# Designing a minibinder for a conserved Tepidicaulis protein

A tryptophan, flanked by isoleucine and glutamine, marks a strand on this conserved protein from Tepidicaulis. That strand, a short helix and nearby loops form the site for a 73-residue minibinder. All structures and outcomes here are computed, so any statement about binding is a prediction from a modeled interface.

Target: MRAPVLLIRLRPWQDVEWERARATLEAAHPDTPFWLLSAGQPLPSWAGAFFHEIWQDGAPRGPGRWLSLMRRLSWGGFAVIYDGEGPEDGAAQIKLWRFLVRPAPEWRVLRL

Starting binder: MRRRLRPLRGVEVAEVGEDDGVLSLRIRFDDGSRFRAYWFYDPDDRARRDAINAEIERIYEAAVAAYLARLAA

Co-folded model of the target and the binder:
């Protein structure tokens, strides 16, 4: 039983960005279940084949859903969480989440 | 509230659940593997709810097609 790896995508991604993300995850984590946290943007057609679980609540509305997300991230048992937002677009939000999620998993920034 | 989706080839069971502003898709494939997806929405936003249900149908069909493609390889 391998701990899952979570990919965070909070903005629309171009096809090339998806290809880079999949290649990075597959190279670093063979035989590992991948999960996706997304902010409600349309999913690529192959998402059901690649991800074991998908959460379309990366832009939670209201403090209750926000706290629920932090709890789920904290209890998810992820080996690694990949921040797909990079330093420009979602960095402040992800920094807050990295601070609040405990126990702290390893966080990696995904260059797309 | 739960409803069964029409099983496609390779699918043991597929369900859509709706509870407290959450729509969920759960698939169990014939080999015991599973797929789960969750969408969160404002219950008063009917347009968003309808869009999610349409995406659920697309994701369901795509997940099954990918499962079957994996078996054929």
């Amino acid at each position: 039983m391998r701990a899952p790896v979570l990919l965070i995508r909070l903005r629309p991604w171009q096809d090339v960005e998806w290809e880079r993300a999949r290649a990075t995850l597959e190279a670093a984590h063979p035989d590992t279940p991948f999960w996706l946290l997304s902010a409600g943007q349309p999913l690529p057609s192959w998402a059901g084949a690649f991800f074991h679980e998908i959460w379309q609540d990366g832009a939670p509305r209201g403090p209750g859903r926000w706290l629920s997300l932090m709890r789920r991230l904290s209890w998810g048992g992820f080996a690694v969480i990949y921040d797909g937002e990079g330093p420009e677009d979602g960095a402040a939000q992800i920094k807050l989440w990295r601070f609040l999620v405990r126990p702290a998993p390893e966080w990696r920034v995904l260059r797309l | 509230m739960r409803r069964r989706l029409r099983p496609l080839r390779g699918v043991e069971v597929a369900e859509v659940g709706e509870d407290d502003g959450v729509l969920s898709l759960r698939i169990r494939f014939d080999d015991g593997s599973r797929f789960r997806a969750y969408w969160f929405y404002d219950p008063d936003d009917r347009a968003r709810r309808d869009a999610i249900n349409a995406e659920i149908e697309r994701i369901y069909e795509a997940a099954v097609a990918a499962y079957l493609a994996r078996l054929a390889a």

The binder's fourth strand pairs with the target through backbone hydrogen bonds, from R36 to target H52 and I54, and from Y38 to target I54 and Q56. Its helix lies across target L43, S45, G48 and A49.

Each candidate is built on the current lead, initially the starting binder, and compared with it. Mutations always refer to the binder.

## R34→L + E55→V + I59→L

This candidate ranks far worse and yields no reliable bound model. In the lead, R34 hydrogen-bonds to the backbone of target H52, while E55 and I59 touch target L43. E55 also hydrogen-bonds to the L43 backbone, which a valine side chain cannot do. That loss may matter, but the three effects cannot be separated.

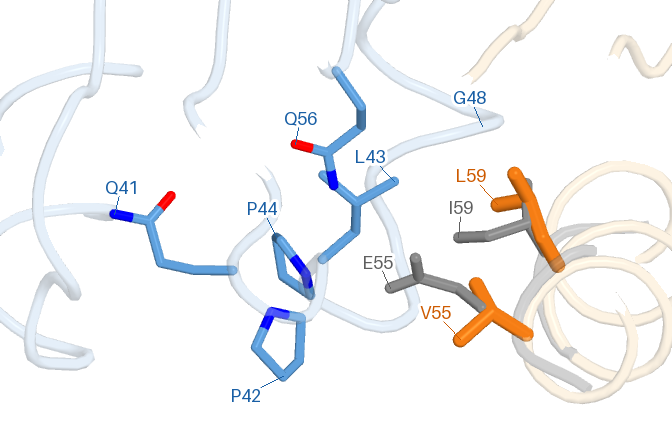
I59→L and E55→V, overlaid on the earlier pose near target L43, P44, G48 and Q56, with old side chains gray, new ones orange and target residues blue. The close-ups each come from a single predicted structure, whose polar contacts are dashed; a bond that most other predictions lack is treated as absent in the text.

## S24→A

The design ranks better and becomes the current lead. Neither side chain at this third-strand position keeps contact with the target, although binder A62 now reaches target G48. Any benefit is presumably indirect.

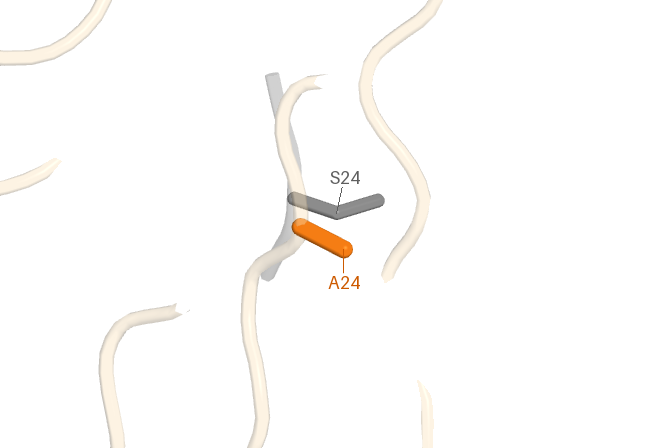
S24→A, with no target residue close enough to draw.

## P7→L + E18→D + I27→V

The ranking is essentially unchanged, so the lead stays. These positions, in a loop and the second and third strands, have no lasting target contact before or after mutation.

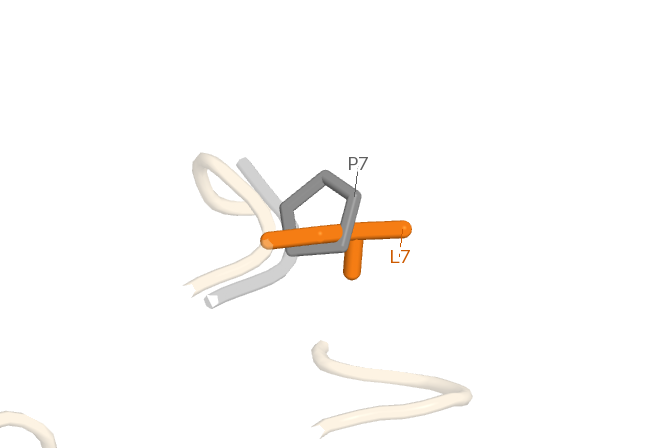
P7→L, with no target residue within drawing range.

## W39→K

Lysine ranks far worse and is dropped. On the pairing strand, W39 rests against target Q56. K39 keeps that contact and adds a hydrogen bond, but binder I59 shifts from target L43 to I54, and binder R36 approaches the like-charged target R72. This single mutation suggests that a broad aromatic ring supports the interface better than a flexible, charged chain.

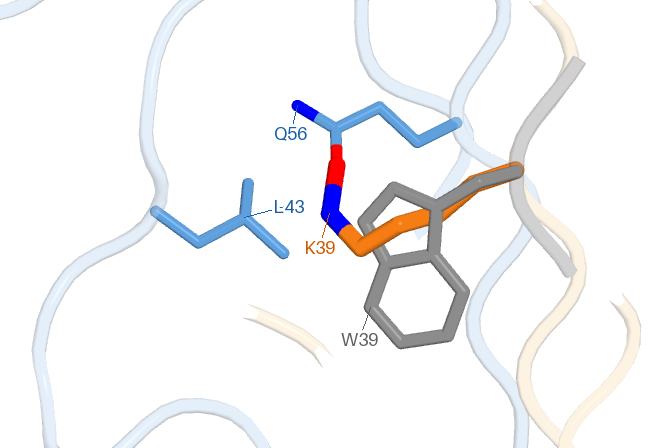
W39→K beside target L43 and Q56.

## V13→S + R58→V

Together these rank far better, giving a new lead. On the helix, R58 only grazes target S45, whereas V58 sits against it. Binder W39 gains contact with target L43, though binder D20 loses its hydrogen bond to target R65. Position 13, on the second strand, stays off the interface. A snugger fit from compact valine is a plausible explanation, but neither mutation is tested alone.

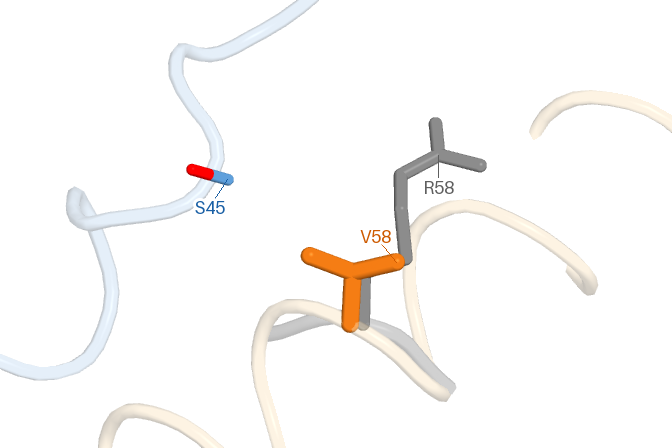
R58→V next to target S45.

## F35→H + F40→G

The pair ranks worse and is set aside. On the pairing strand, F35 contacts target G48, H52 and I54. Histidine keeps H52 and hydrogen-bonds to the backbones of G48 and F51, but leaves I54. Binder G40 gives up the ring that covered target D57 and R65, gaining a backbone bond to Q56. Binder W39 and I59 both lose target L43. The new polar contacts apparently do not repay the lost packing.

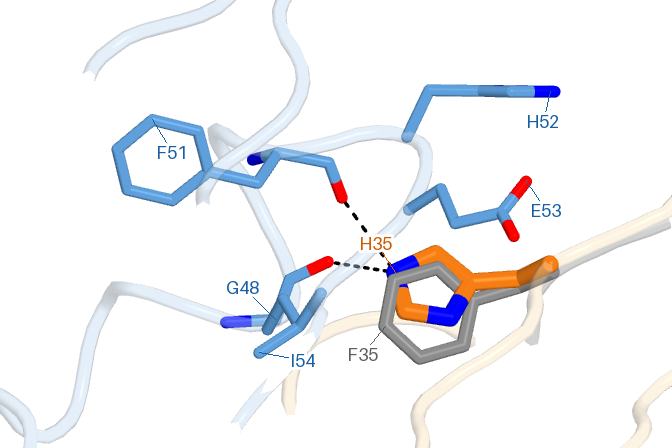
F35→H among target G48, F51, H52 and I54.

## F35→Y + A66→L

The result ranks far worse, with no dependable placement on the target. Tyrosine adds a hydroxyl to the ring facing target G48 and I54, while leucine enlarges a helix position already touching target A49. Either could crowd the interface.

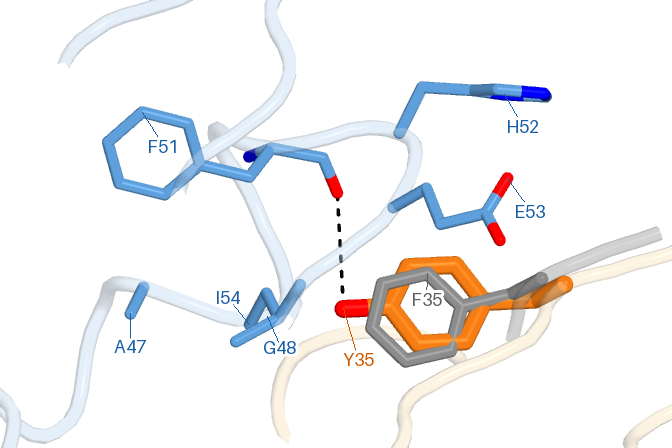
F35→Y with target A47, G48, F51, H52 and I54.

## R36→F + A37→T + V58→I

This combination ranks far worse, and its binding geometry is uncertain. Phenylalanine cannot make R36's salt bridge to target E53. The other mutations add bulk where A37 skims target I54 and V58 meets target S45. No single cause can be assigned.

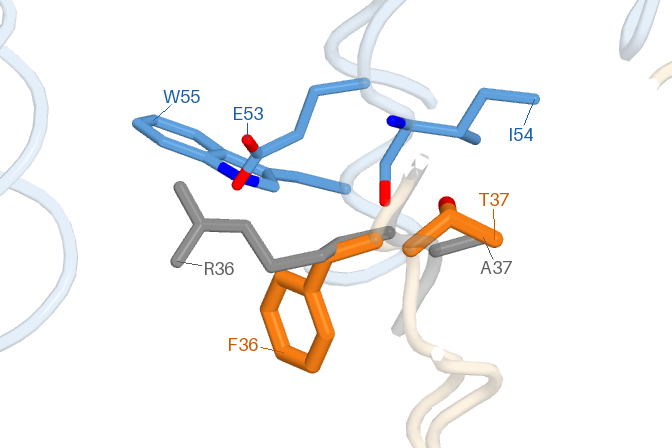
R36→F and A37→T, superimposed on the earlier pose beside target E53, I54 and W55.

## G21→I + F35→L

These mutations rank worse than the lead. In a loop, I21 makes fuller contact with target R65 than glycine does. L35, however, keeps target G48 while losing H52 and I54, and binder W39 and I59 lose target L43. Although binder A37 picks up I54, leucine seems an incomplete substitute for the flat phenyl ring.

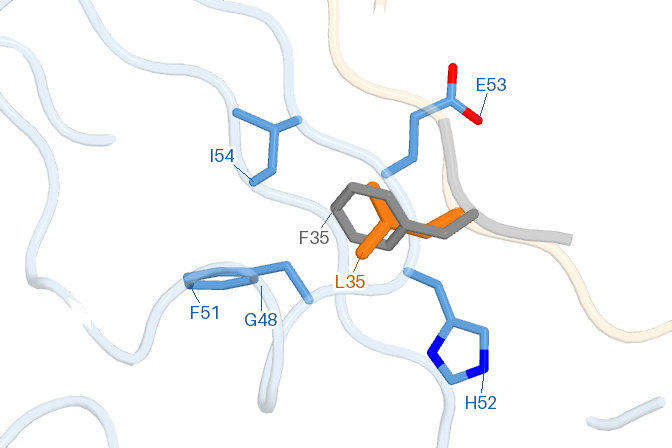
F35→L near target G48, F51, H52 and I54.

## G21→Q + F35→N + E55→F

The candidate ranks far worse, and the model cannot dock it convincingly. Glutamine enlarges the loop position near target R65, asparagine puts a small polar group against target I54, and F55 cannot supply glutamate's hydrogen bond to target L43. The last two are chemically plausible costs.

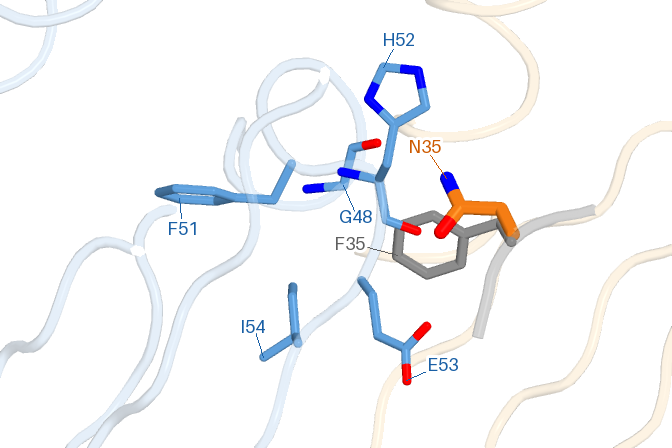
F35→N, placed on the earlier pose by target G48, F51, H52 and I54.

## Y41→F

Removing the hydroxyl leaves the ranking about level, and Y41 stays. This loop residue only brushes target R65. In the variant, F41 and binder D20 make backbone hydrogen bonds with R65, while binder F40 stops resting on it and two other packing contacts fade. The gains and losses may cancel.

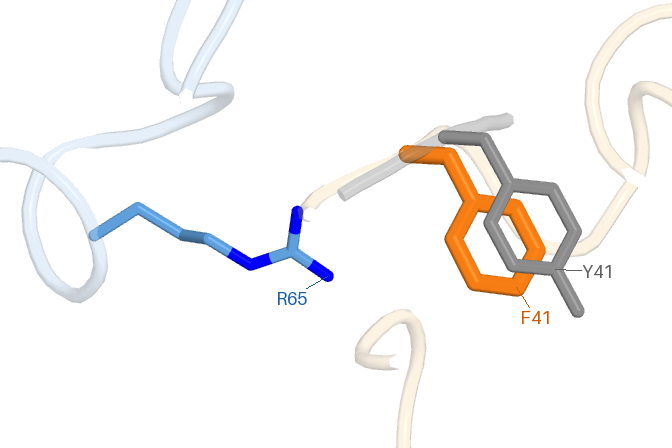
Y41→F beside target R65.

## D20→E

Glutamate ranks about the same and is not adopted. Both acidic side chains at this loop position scarcely reach target R65, so the extra length buys no new interaction.

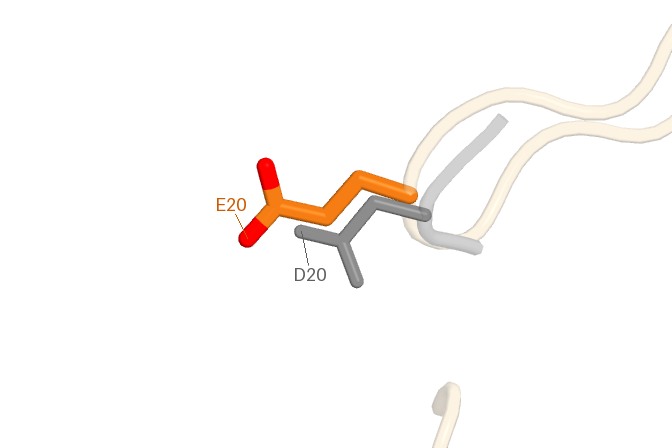
D20→E, with no target residue near enough to show.

## R48→I + A63→R

There is no real change in rank, and the lead holds. On the helix, I48 loses arginine's hydrogen bond to the backbone of target G40. R63 keeps alanine's contact with target G48 and hydrogen-bonds to the backbones of G48 and F51. Meanwhile, binder W39 and I59 lose target L43. Position 63 can evidently accommodate a long, flexible side chain in this combination.

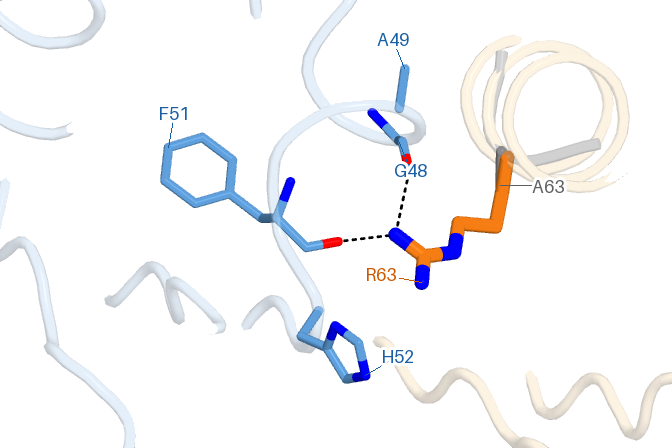
A63→R near target G48, A49, F51 and H52.

## I59→V + A63→H

This helix pair ranks far worse. I59 spans target L43, A47 and G48, whereas the shorter valine touches G48 and I54. H63 adds a hydrogen bond to the target G48 backbone, but binder F35 loses G48 and binder W39 loses L43. Reduced reach at 59, a rigid ring at 63, or both may disturb the fit.

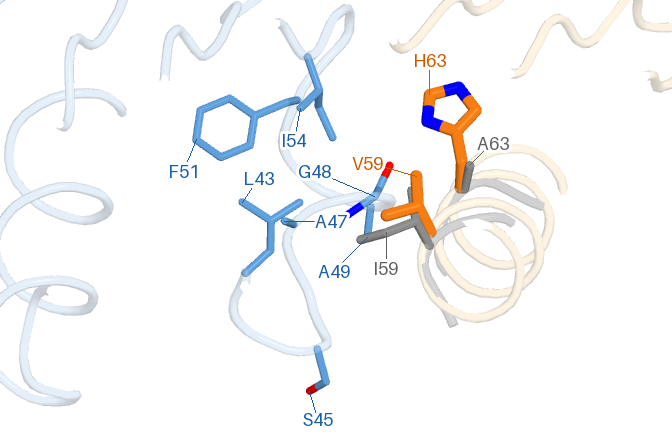
I59→V and A63→H among target L43, A47, G48, F51 and I54.

## G17→D + R49→H + A66→G

The trio ranks better and takes over as the current lead. Positions 17, on the second strand, and 49, on the helix, make no sustained target contact. Removing the methyl at 66 loosens contact with target A49. Binder R70 now hydrogen-bonds to the A49 backbone and binder A62 meets target W46, while binder I59 loses target G48. Glycine may let the helix settle differently, though the credit belongs to the set.

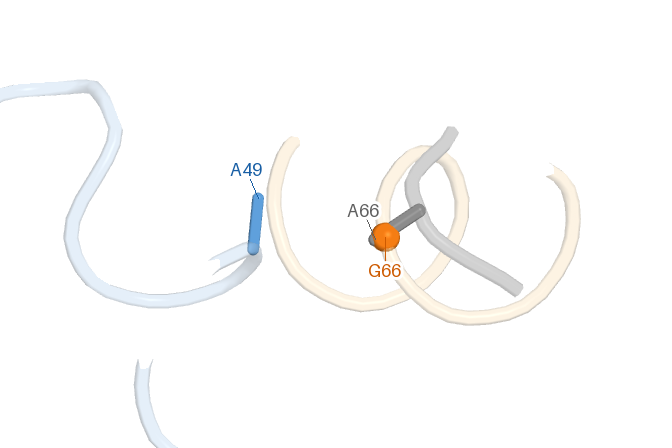
A66→G opposite target A49.

## Y38→N

Asparagine ranks worse, so tyrosine remains. Both preserve the backbone pairing with target I54 and Q56, but only Y38 lies against target W55. Binder F40 picks up W55 and a backbone bond to Q56, apparently without making up for the lost aromatic contact.

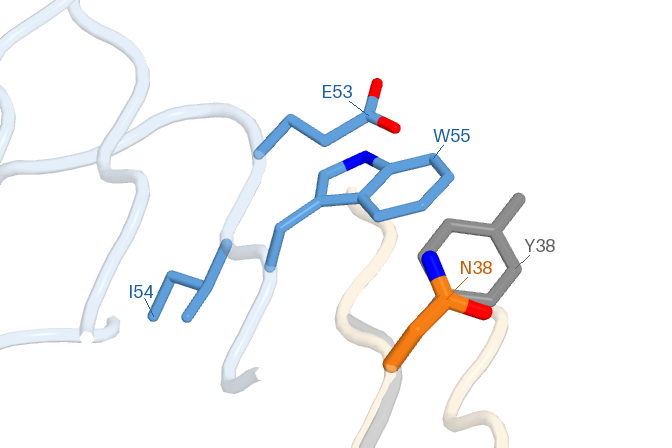
Y38→N alongside target E53, I54 and W55.

## R48→E + V58→R + G66→A

This set ranks far worse. E48 trades the hydrogen bond to target G40 for a salt bridge with target R61. A66 regains target A49, but R58 leaves target S45, and binder A62 loses target W46 and G48. Two mutations reverse earlier changes, so poorer helix seating is a reasonable inference, and glutamate cannot be judged separately.

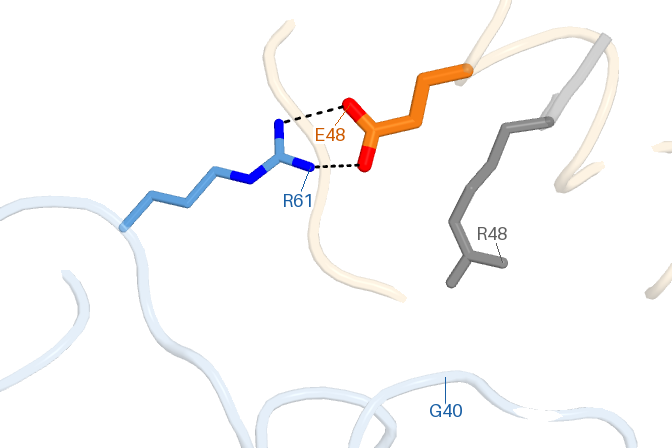
R48→E with target G40 and R61.

## R34→N + R36→M + R48→Y

The candidate ranks about even with the lead and is not kept. Position 34 remains marginal to target H52. M36 loses the salt bridge but still lies along target E53 and pairs with I54. Y48 retains a hydrogen bond to target G40 and also rests against it. The salt bridge thus appears dispensable here, perhaps offset by other contacts.

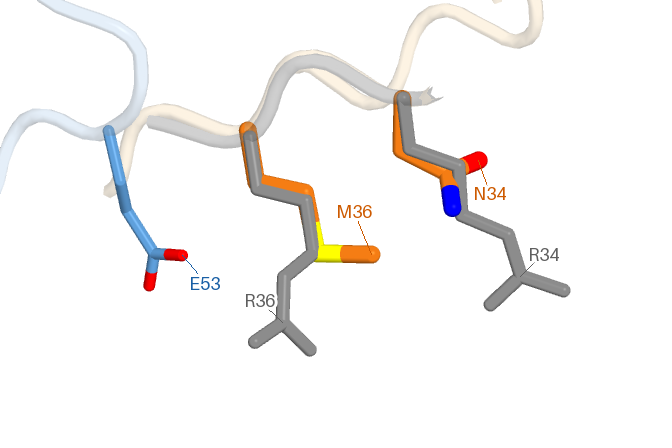
R36→M and R34→N near target E53.

## What this target wants

The best design carries V13→S + G17→D + S24→A + R49→H + R58→V + A66→G. It ranks far better than the start, with a confidently predicted interface.

Final binder: MRRRLRPLRGVESAEVDEDDGVLALRIRFDDGSRFRAYWFYDPDDRARHDAINAEIEVIYEAAVAGYLARLAA

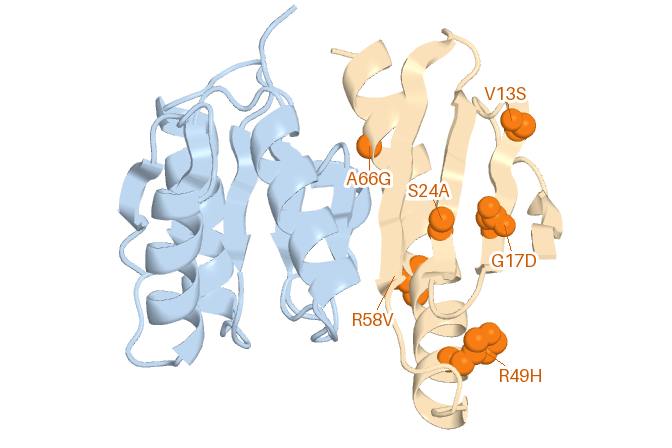
The final complex, with the target pale blue, the binder pale orange and side chains that differ from the start as orange spheres.

The predictions favor a strand paired with target I54 and Q56 and lined with aromatic residues. Single mutations support Y38 against target W55 and W39 against target Q56, where it also reaches L43. F35, over target G48 and I54, and F40, over target D57 and R65, also look worth keeping, although they are only ever replaced alongside other mutations. Position 36 accepts a long, flexible arginine or methionine along target E53.

On the helix, the models favor E55 and I59 at target L43, compact V58 at S45, small A62 at W46 and G48, and G66 near A49. These preferences rest on combined mutations and modeled contacts. Positions 20, 41 and 48 appear more tolerant.

The predictions argue against crowding positions 58 and 66, and against replacing the strand's aromatic rings with smaller or polar side chains, even when that adds a hydrogen bond.